The binder covers a patch of the glycine cleavage system H protein made of several strands, their adjoining loops and part of a helix. Exposed hydrophobic side chains lie along the strands, with charged residues on either side.

Target sequence: MDRKLKFNESHEWIKDNGNGTITIGISDHAQQLLGDVVFVDLPKVGRKVKIGEGFSLVESAKVVSNIYAPVNGEIVEVNKILERKPELINEEPFNGGWIVKIKLTDNCNLDHLMTAGVYQASIEN

Starting binder, a 67-residue helical miniprotein: PPITKKELVDRAYDIAESEGGFDIDAARELAREAKAEGPAFVELLERAVRQLFKDEEDKEAFLRLIQ

Every structure and outcome here reflects how a computational model sees the interface, and none comes from a laboratory measurement.

The starting design engages the target with its first and third helices. On helix 1, Lys5 forms a salt bridge with target Glu59 and rests against target Ala61, Val9 meets target Phe39, and Tyr13 lies along target Arg84. On helix 3, Leu44, Arg47, Ala48 and Gln51 also contact Phe39, while Leu52 touches target Glu83. Substitutions are always in the binder, and each variant is built on and compared with the reference, the best design so far.

## Variant 1: Arg47Leu, Gln51His

Versus the starting design, the Arg47Leu, Gln51His variant is probably a much weaker binder. In the reference, Arg47 lies against target Phe39 and Leu57 and pairs with Glu59, while Gln51 hydrogen-bonds to the target backbone at Val40 and Leu42. The variant cannot be placed reliably on the target. Leucine cannot form the salt bridge, and histidine may not reproduce the hydrogen bonds, but their effects are inseparable here.

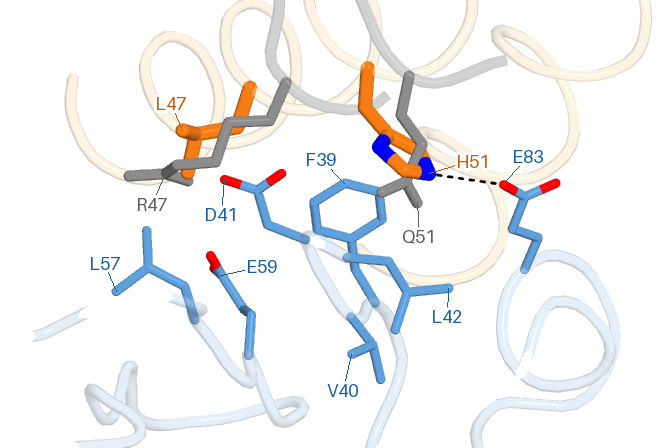
Gln51His and Arg47Leu near target Phe39, Leu42, Leu57 and Glu59, with old side chains in gray, new ones in orange and target residues in blue. In every panel, a dashed line is a polar contact in that particular model; only those that persist from model to model count as bonds in the text.

## Variant 2: Gln51Tyr

Computed against the reference, Gln51Tyr is positive for binding. Tyrosine gives up glutamine's backbone hydrogen bonds but spreads across target Phe39, Asp41, Leu42 and Glu83, and hydrogen-bonds to Glu83. A broad ring with a polar tip seems to suit this partly hydrophobic, partly acidic site.

Elsewhere, binder Lys5 trades its salt bridge for a hydrogen bond to the target's Ala61 backbone, and Lys6 reaches target Val38 and Pro86. Arg47 leaves target Phe39, and Leu52 leaves Glu83. This variant becomes the reference.

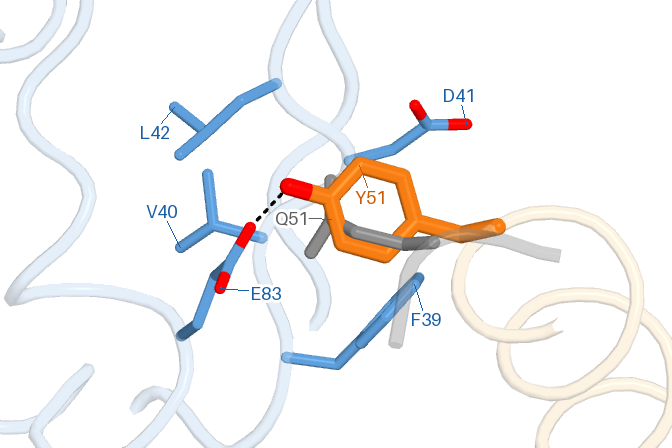
Gln51Tyr beside target Phe39, Val40, Asp41, Leu42 and Glu83.

## Variant 3: Tyr13Ile, Asp14Arg

Tyr13Ile with Asp14Arg is predicted to be strongly unfavorable. In the reference, Tyr13 covers target Glu83 and Arg84, and Asp14 forms a salt bridge with Arg84. Isoleucine keeps only the Arg84 contact, and the new arginine finds no lasting partner. Placing a positive charge near Arg84 plausibly adds to the cost of the lost ring. Binder Lys5 regains its salt bridge, but Lys6 and Arg47 lose packing contacts.

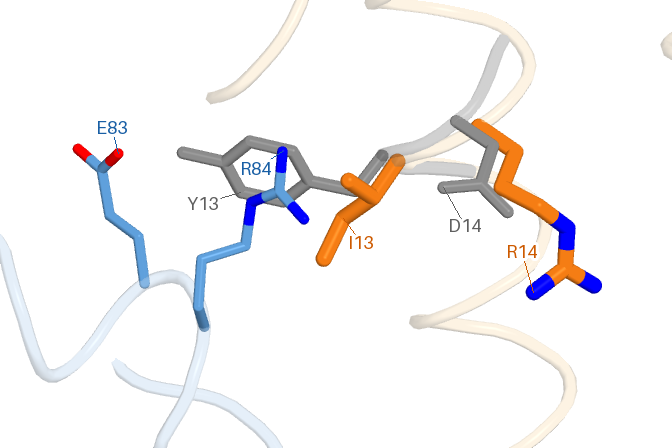
Tyr13Ile and Asp14Arg beside target Glu83 and Arg84.

## Variant 4: Val9Ala, Asp14Glu, Glu17Asp, Ala40Ser

Versus the reference, the Val9Ala, Asp14Glu, Glu17Asp, Ala40Ser variant probably binds far more weakly. Alanine at position 9 loses target Phe39 and only grazes Val38. Glu14 keeps the negative charge yet merely brushes target Arg84, whereas position 17 holds its salt bridge to Arg84 with either acid. Ser40 adds a faint touch on target Glu59. The losses at positions 9 and 14 are the likeliest causes, though neither is isolated.

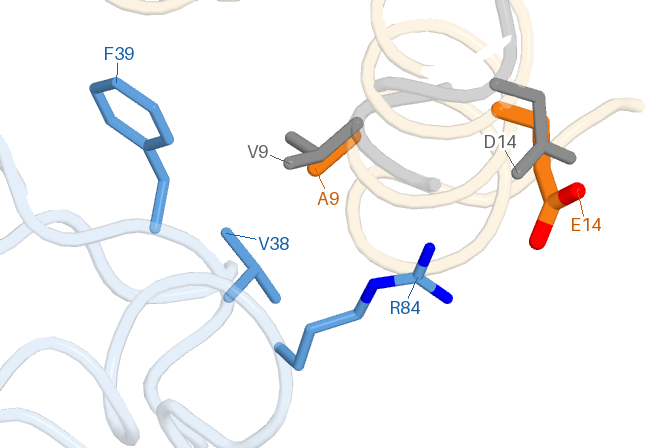
Val9Ala and Asp14Glu near target Val38, Phe39 and Arg84.

## Variant 5: Leu44Val

The computed outcome for Leu44Val is negative for binding. Leucine spans target Phe39 and Glu59, while valine, one carbon shorter, touches only Glu59. Both are hydrophobic, so the difference probably lies in reach and shape: valine branches close to the helix backbone and falls short of the aromatic ring.

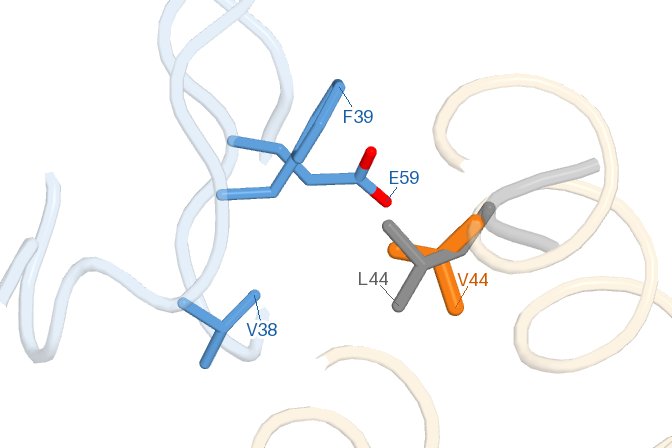
Leu44Val near target Val38, Phe39 and Glu59.

## Variant 6: Asp14Gln

Asp14Gln is modelled as strongly unfavorable against this target. The salt bridge to target Arg84 disappears, and the neutral glutamine makes no consistent contact. Binder Lys6 also leaves target Val38 and Pro86, although Lys5 recovers its pairing with Glu59. Taken with the arginine and glutamate tried here earlier, this suggests that the position needs a negative charge on a short side chain.

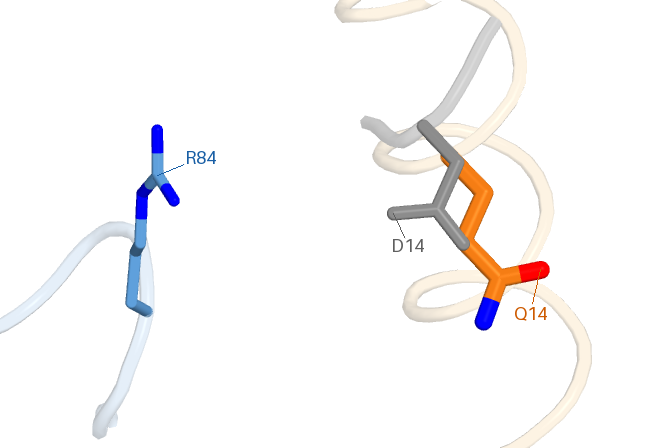
Asp14Gln beside target Arg84.

## Variant 7: Lys6Ile, Ala40Met, Arg47Lys, Ala48Arg

The Lys6Ile, Ala40Met, Arg47Lys, Ala48Arg variant is expected to bind much more weakly than the reference. Beforehand, Lys6 rests on target Val38 and Pro86, Arg47 engages Leu57 and Glu59, Ala48 sits against Phe39, and Ala40 has no regular partner. Afterward, no dependable binding geometry emerges. A long, charged arginine at position 48 may crowd Phe39, but any of the four changes could contribute.

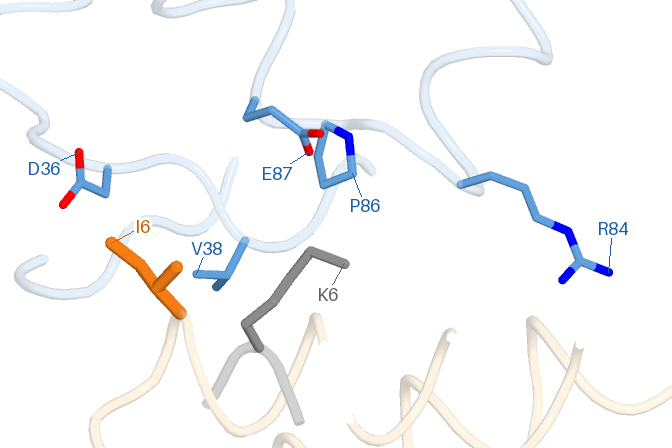
Lys6Ile near target Asp36, Val38, Arg84, Pro86 and Glu87.

## Variant 8: Leu44Tyr

Computed against the reference, Leu44Tyr is strongly negative for binding. Leucine fits against target Phe39 and Glu59, and this single change leaves the whole binder's placement uncertain. The rigid ring may be too bulky for the space. Since the smaller valine also fares worse, the site appears to select for leucine's size and shape.

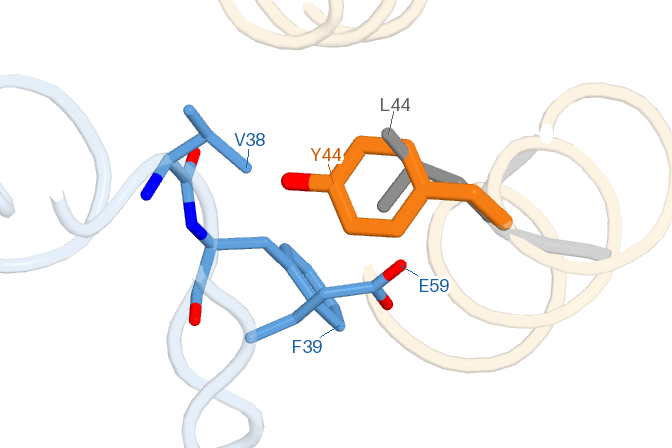
Leu44Tyr, laid onto the reference pose, near target Val38, Phe39 and Glu59.

## Variant 9: Tyr13Phe, Ala40Ile, Leu44Phe, Arg47Phe

Together, Tyr13Phe, Ala40Ile, Leu44Phe and Arg47Phe are predicted to be highly unfavorable. The model settles on no clear complex, so the new contacts are unknown. The changes remove a hydroxyl near target Glu83 and Arg84, eliminate the charge paired with target Glu59, and again put a ring at position 44. Extra hydrophobic bulk seems a poor substitute for fit and charge pairing.

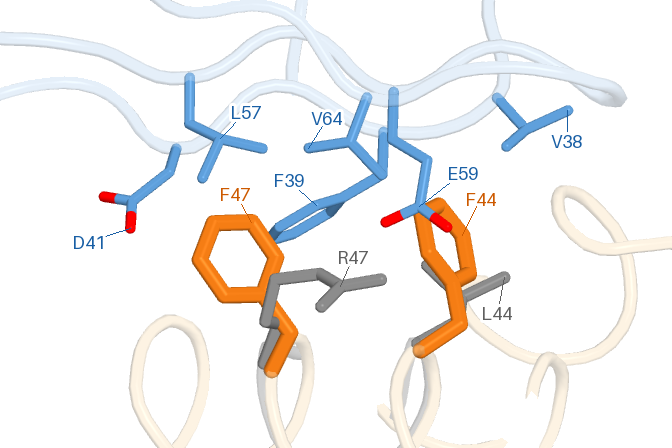
Arg47Phe and Leu44Phe, laid onto the reference pose, near target Phe39, Leu57 and Glu59.

## Variant 10: Ala48Val, Leu52Phe

Versus the reference, the Ala48Val, Leu52Phe variant is probably the stronger binder. Valine keeps alanine's contact with target Phe39 and offers more hydrophobic surface. Leu52 has no stable contact in the reference, but phenylalanine reaches both target Phe39 and Glu83. The pair plausibly fills space around Phe39, though the credit cannot be divided.

On helix 1, Lys5 regains its salt bridge with target Glu59 and moves its backbone hydrogen bond from Ala61 to Ser60. Asp10 now pairs with target Arg84, while Lys6 loses its packing against Val38 and Pro86. Both substitutions join Tyr51 in the new reference.

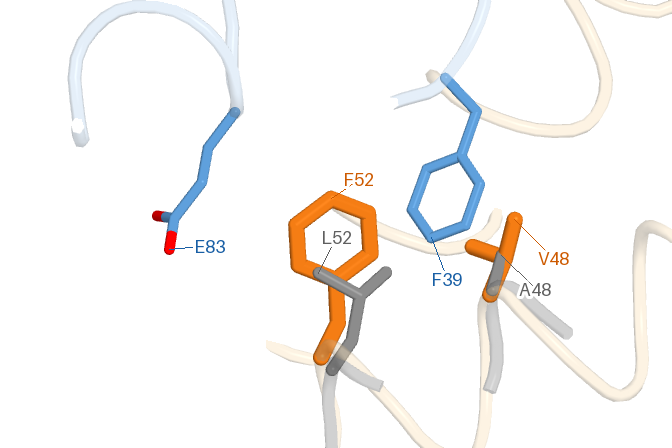
Ala48Val and Leu52Phe beside target Phe39 and Glu83.

## Variant 11: Tyr13Phe, Leu44Ala

The computed outcome for Tyr13Phe with Leu44Ala is strongly negative for binding. Tyr13 lies against target Arg84 in the reference and Leu44 against Phe39 and Glu59, but the variant has no well-defined position. Alanine probably leaves a gap beside Phe39, extending the trend seen with valine. Whether the lost tyrosine hydroxyl also matters remains open.

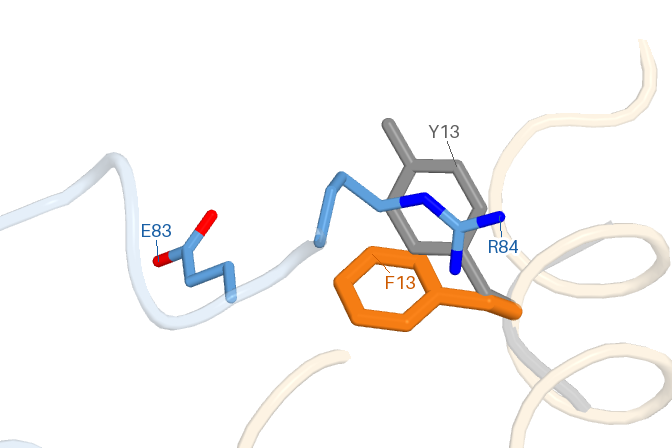
Tyr13Phe, laid onto the reference pose, beside target Glu83 and Arg84.

## Variant 12: Tyr51Glu

Tyr51Glu is modelled as highly unfavorable. It removes the ring that covers target Phe39, Asp41, Leu42 and Glu83, along with the hydrogen bond to Glu83, and no trustworthy complex results. Glutamate is about the size of the original glutamine, so repulsion from the acidic Asp41 and Glu83 probably compounds the lost packing.

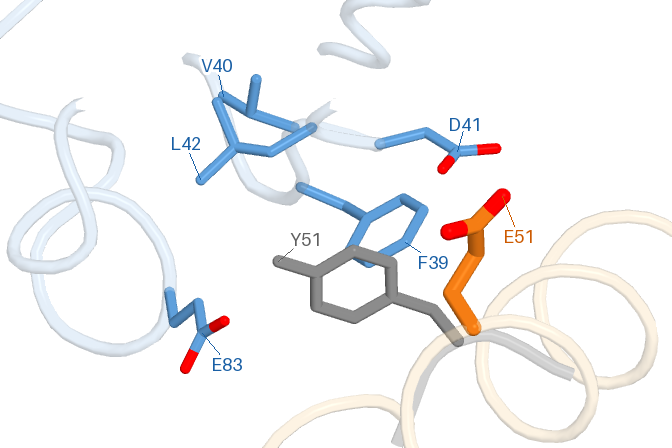
Tyr51Glu, laid onto the reference pose, near target Phe39, Asp41, Leu42 and Glu83.

## Variant 13: Lys5Met, Lys6Asp, Asp10Glu, Tyr13Phe

Versus the reference, the Lys5Met, Lys6Asp, Asp10Glu, Tyr13Phe variant is probably a far weaker binder. Its placement is unresolved. Methionine resembles lysine's hydrocarbon stem but lacks the amine that can bind target Glu59 and the Ser60 backbone. The other changes reverse a charge near target Val38 and alter two partners of target Arg84, so no single cause can be assigned.

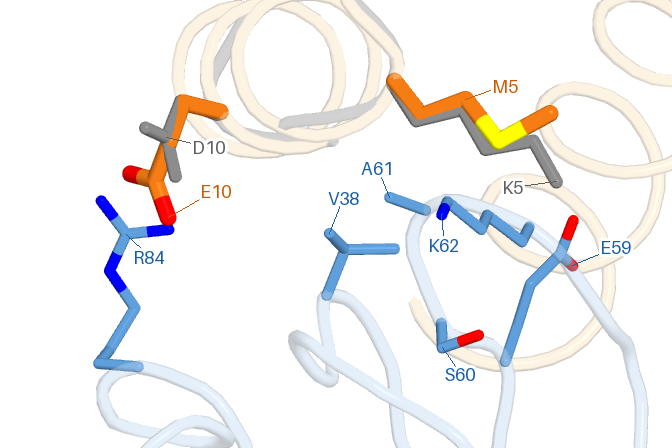
Lys5Met and Asp10Glu, laid onto the reference pose, near target Glu59, Ser60, Ala61 and Arg84.

## Variant 14: Ala12Val, Glu19Pro, Glu37Gln, Glu43Ala

Computed against the reference, the combination of Ala12Val, Glu19Pro, Glu37Gln and Glu43Ala is positive for binding. None of these positions holds a contact with the target before or after, and the only gain is that binder Lys5 now also packs against target Glu59. The contacts do little to explain the result. Removing three negative charges might help against an acidic target, or proline might stiffen the loop at position 19, but both ideas are conjecture. All four substitutions are carried forward.

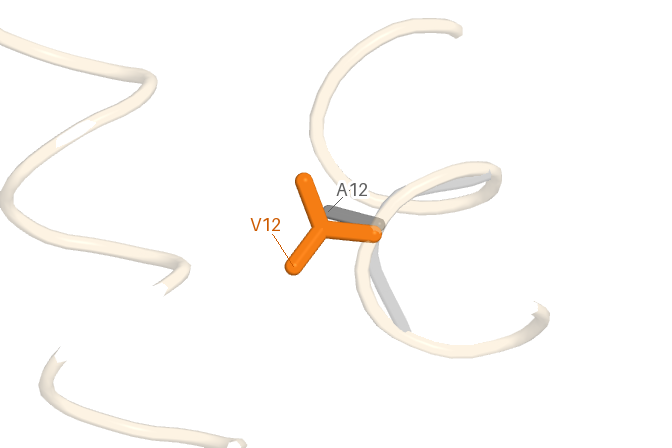
Ala12Val, with no target residue close enough to be drawn.

## Variant 15: Lys5His, Tyr13Gly, Arg47Lys, Phe52Leu

Lys5His, Tyr13Gly, Arg47Lys and Phe52Leu are jointly predicted to be very unfavorable. They alter both salt-bridge partners of target Glu59, remove the ring on target Arg84, and shrink the side chain that meets target Glu83. Glycine may also loosen helix 1. With no credible arrangement of the two proteins, these effects cannot be ranked.

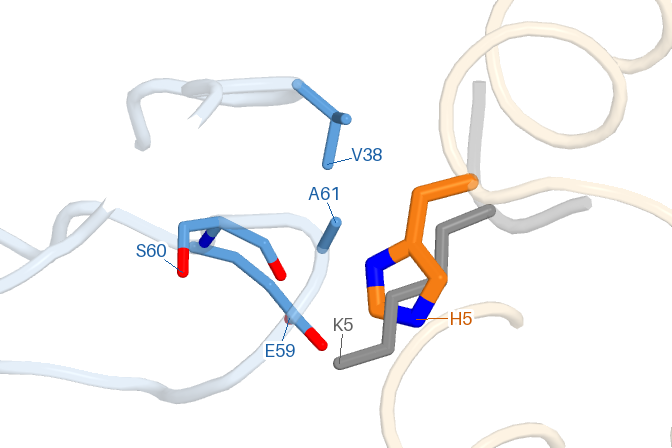
Lys5His, laid onto the reference pose, near target Val38, Glu59, Ser60 and Ala61.

## Variant 16: Lys5Phe, Asp10Asn

The Lys5Phe, Asp10Asn variant is expected to bind far more weakly than the reference. Phenylalanine still touches target Val38 and Ala61 but loses every contact with Glu59 and Ser60. Asparagine only skims target Arg84, where aspartate forms a salt bridge. Binder Lys6 picks up a salt bridge with target Glu87, which apparently cannot make up for the two that are lost.

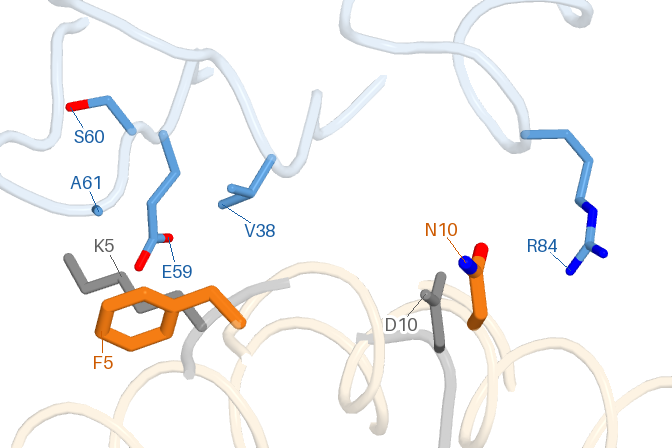
Lys5Phe and Asp10Asn near target Val38, Glu59, Ser60, Ala61 and Arg84.

## Variant 17: Lys5Asn

The computed outcome for Lys5Asn is strongly negative for binding. Asparagine retains target Val38 and Ala61, but the Glu59 salt bridge and the Ser60 hydrogen bond are gone. On helix 3, Leu44 also slips off target Phe39 and Arg47 off Leu57. This single change suggests that lysine's length and charge help seat both helices, consistent with the variants carrying methionine, histidine or phenylalanine here.

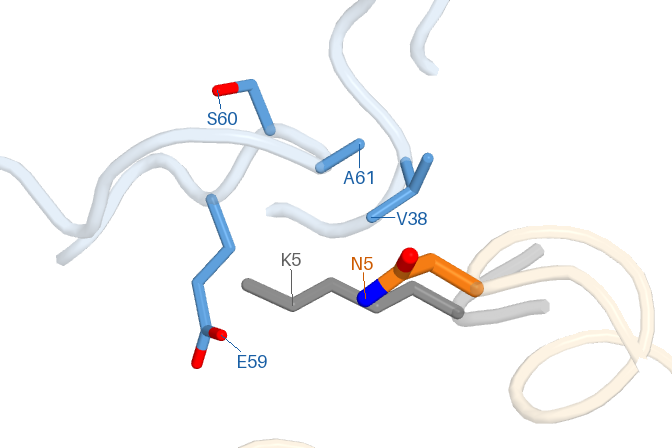
Lys5Asn near target Val38, Glu59, Ser60 and Ala61.

## Variant 18: Val9Ala, Leu44Met, Arg47Lys, Tyr51Met

The set of Val9Ala, Leu44Met, Arg47Lys and Tyr51Met is modelled as strongly unfavorable. In the reference, Val9, Leu44 and Tyr51 all contact target Phe39, and Arg47 pairs with Glu59. The variant's location on the target is ambiguous. Smaller or more flexible side chains may cradle the ring poorly, and methionine cannot replace tyrosine's hydrogen bond to target Glu83, but the changes are not tested separately.

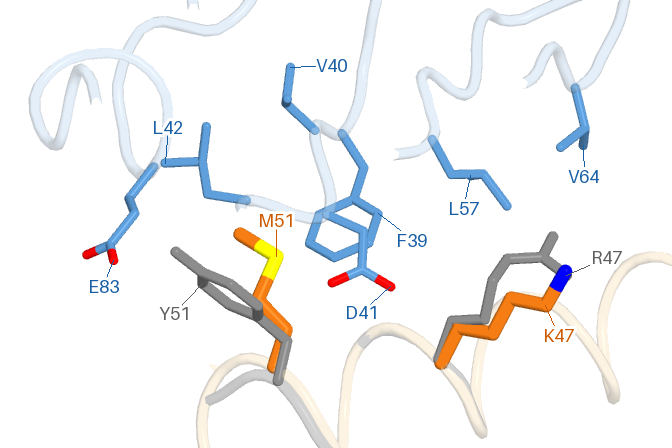
Tyr51Met and Arg47Lys, laid onto the reference pose, near target Phe39, Asp41, Leu57 and Glu83.

## The final design

The best design overall is variant 14, which carries Ala12Val, Glu19Pro, Glu37Gln, Glu43Ala, Ala48Val, Gln51Tyr and Leu52Phe. It is predicted to bind far better than the starting design, with a confidently modelled interface.

Final sequence: PPITKKELVDRVYDIAESPGGFDIDAARELAREAKAQGPAFVALLERVVRYFFKDEEDKEAFLRLIQ

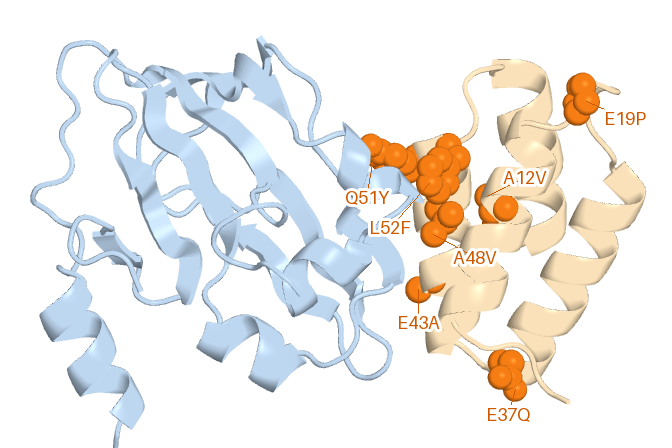
The final complex, with the target in pale blue, the binder in pale orange and side chains that differ from the start as orange spheres.

## What the predictions favor

The predictions favor a fitted hydrophobic cluster around target Phe39, built from binder Val9, Leu44, Val48 and Tyr51. Position 44 does best with leucine, ahead of both a smaller side chain and an aromatic one. Position 51 favors tyrosine, which covers target Asp41 and Leu42 and hydrogen-bonds to Glu83. Phe52 also lies against Glu83, with its benefit shown only together with Val48.

Complementary charges flank this cluster. Target Glu59 pairs with binder Lys5 and Arg47, both long and positive. The evidence is firmer for Lys5, because Arg47 is never changed alone. Target Arg84 favors nearby acids and the ring of Tyr13. Asp14 matters when tested alone in an earlier reference, while Asp10 supplies the salt bridge in the final design.

The changes to avoid are resizing Leu44, placing an acid at position 51, and removing the charges that face target Glu59 and Arg84. Substitutions away from the interface can also improve predicted binding, for reasons the contacts leave unclear.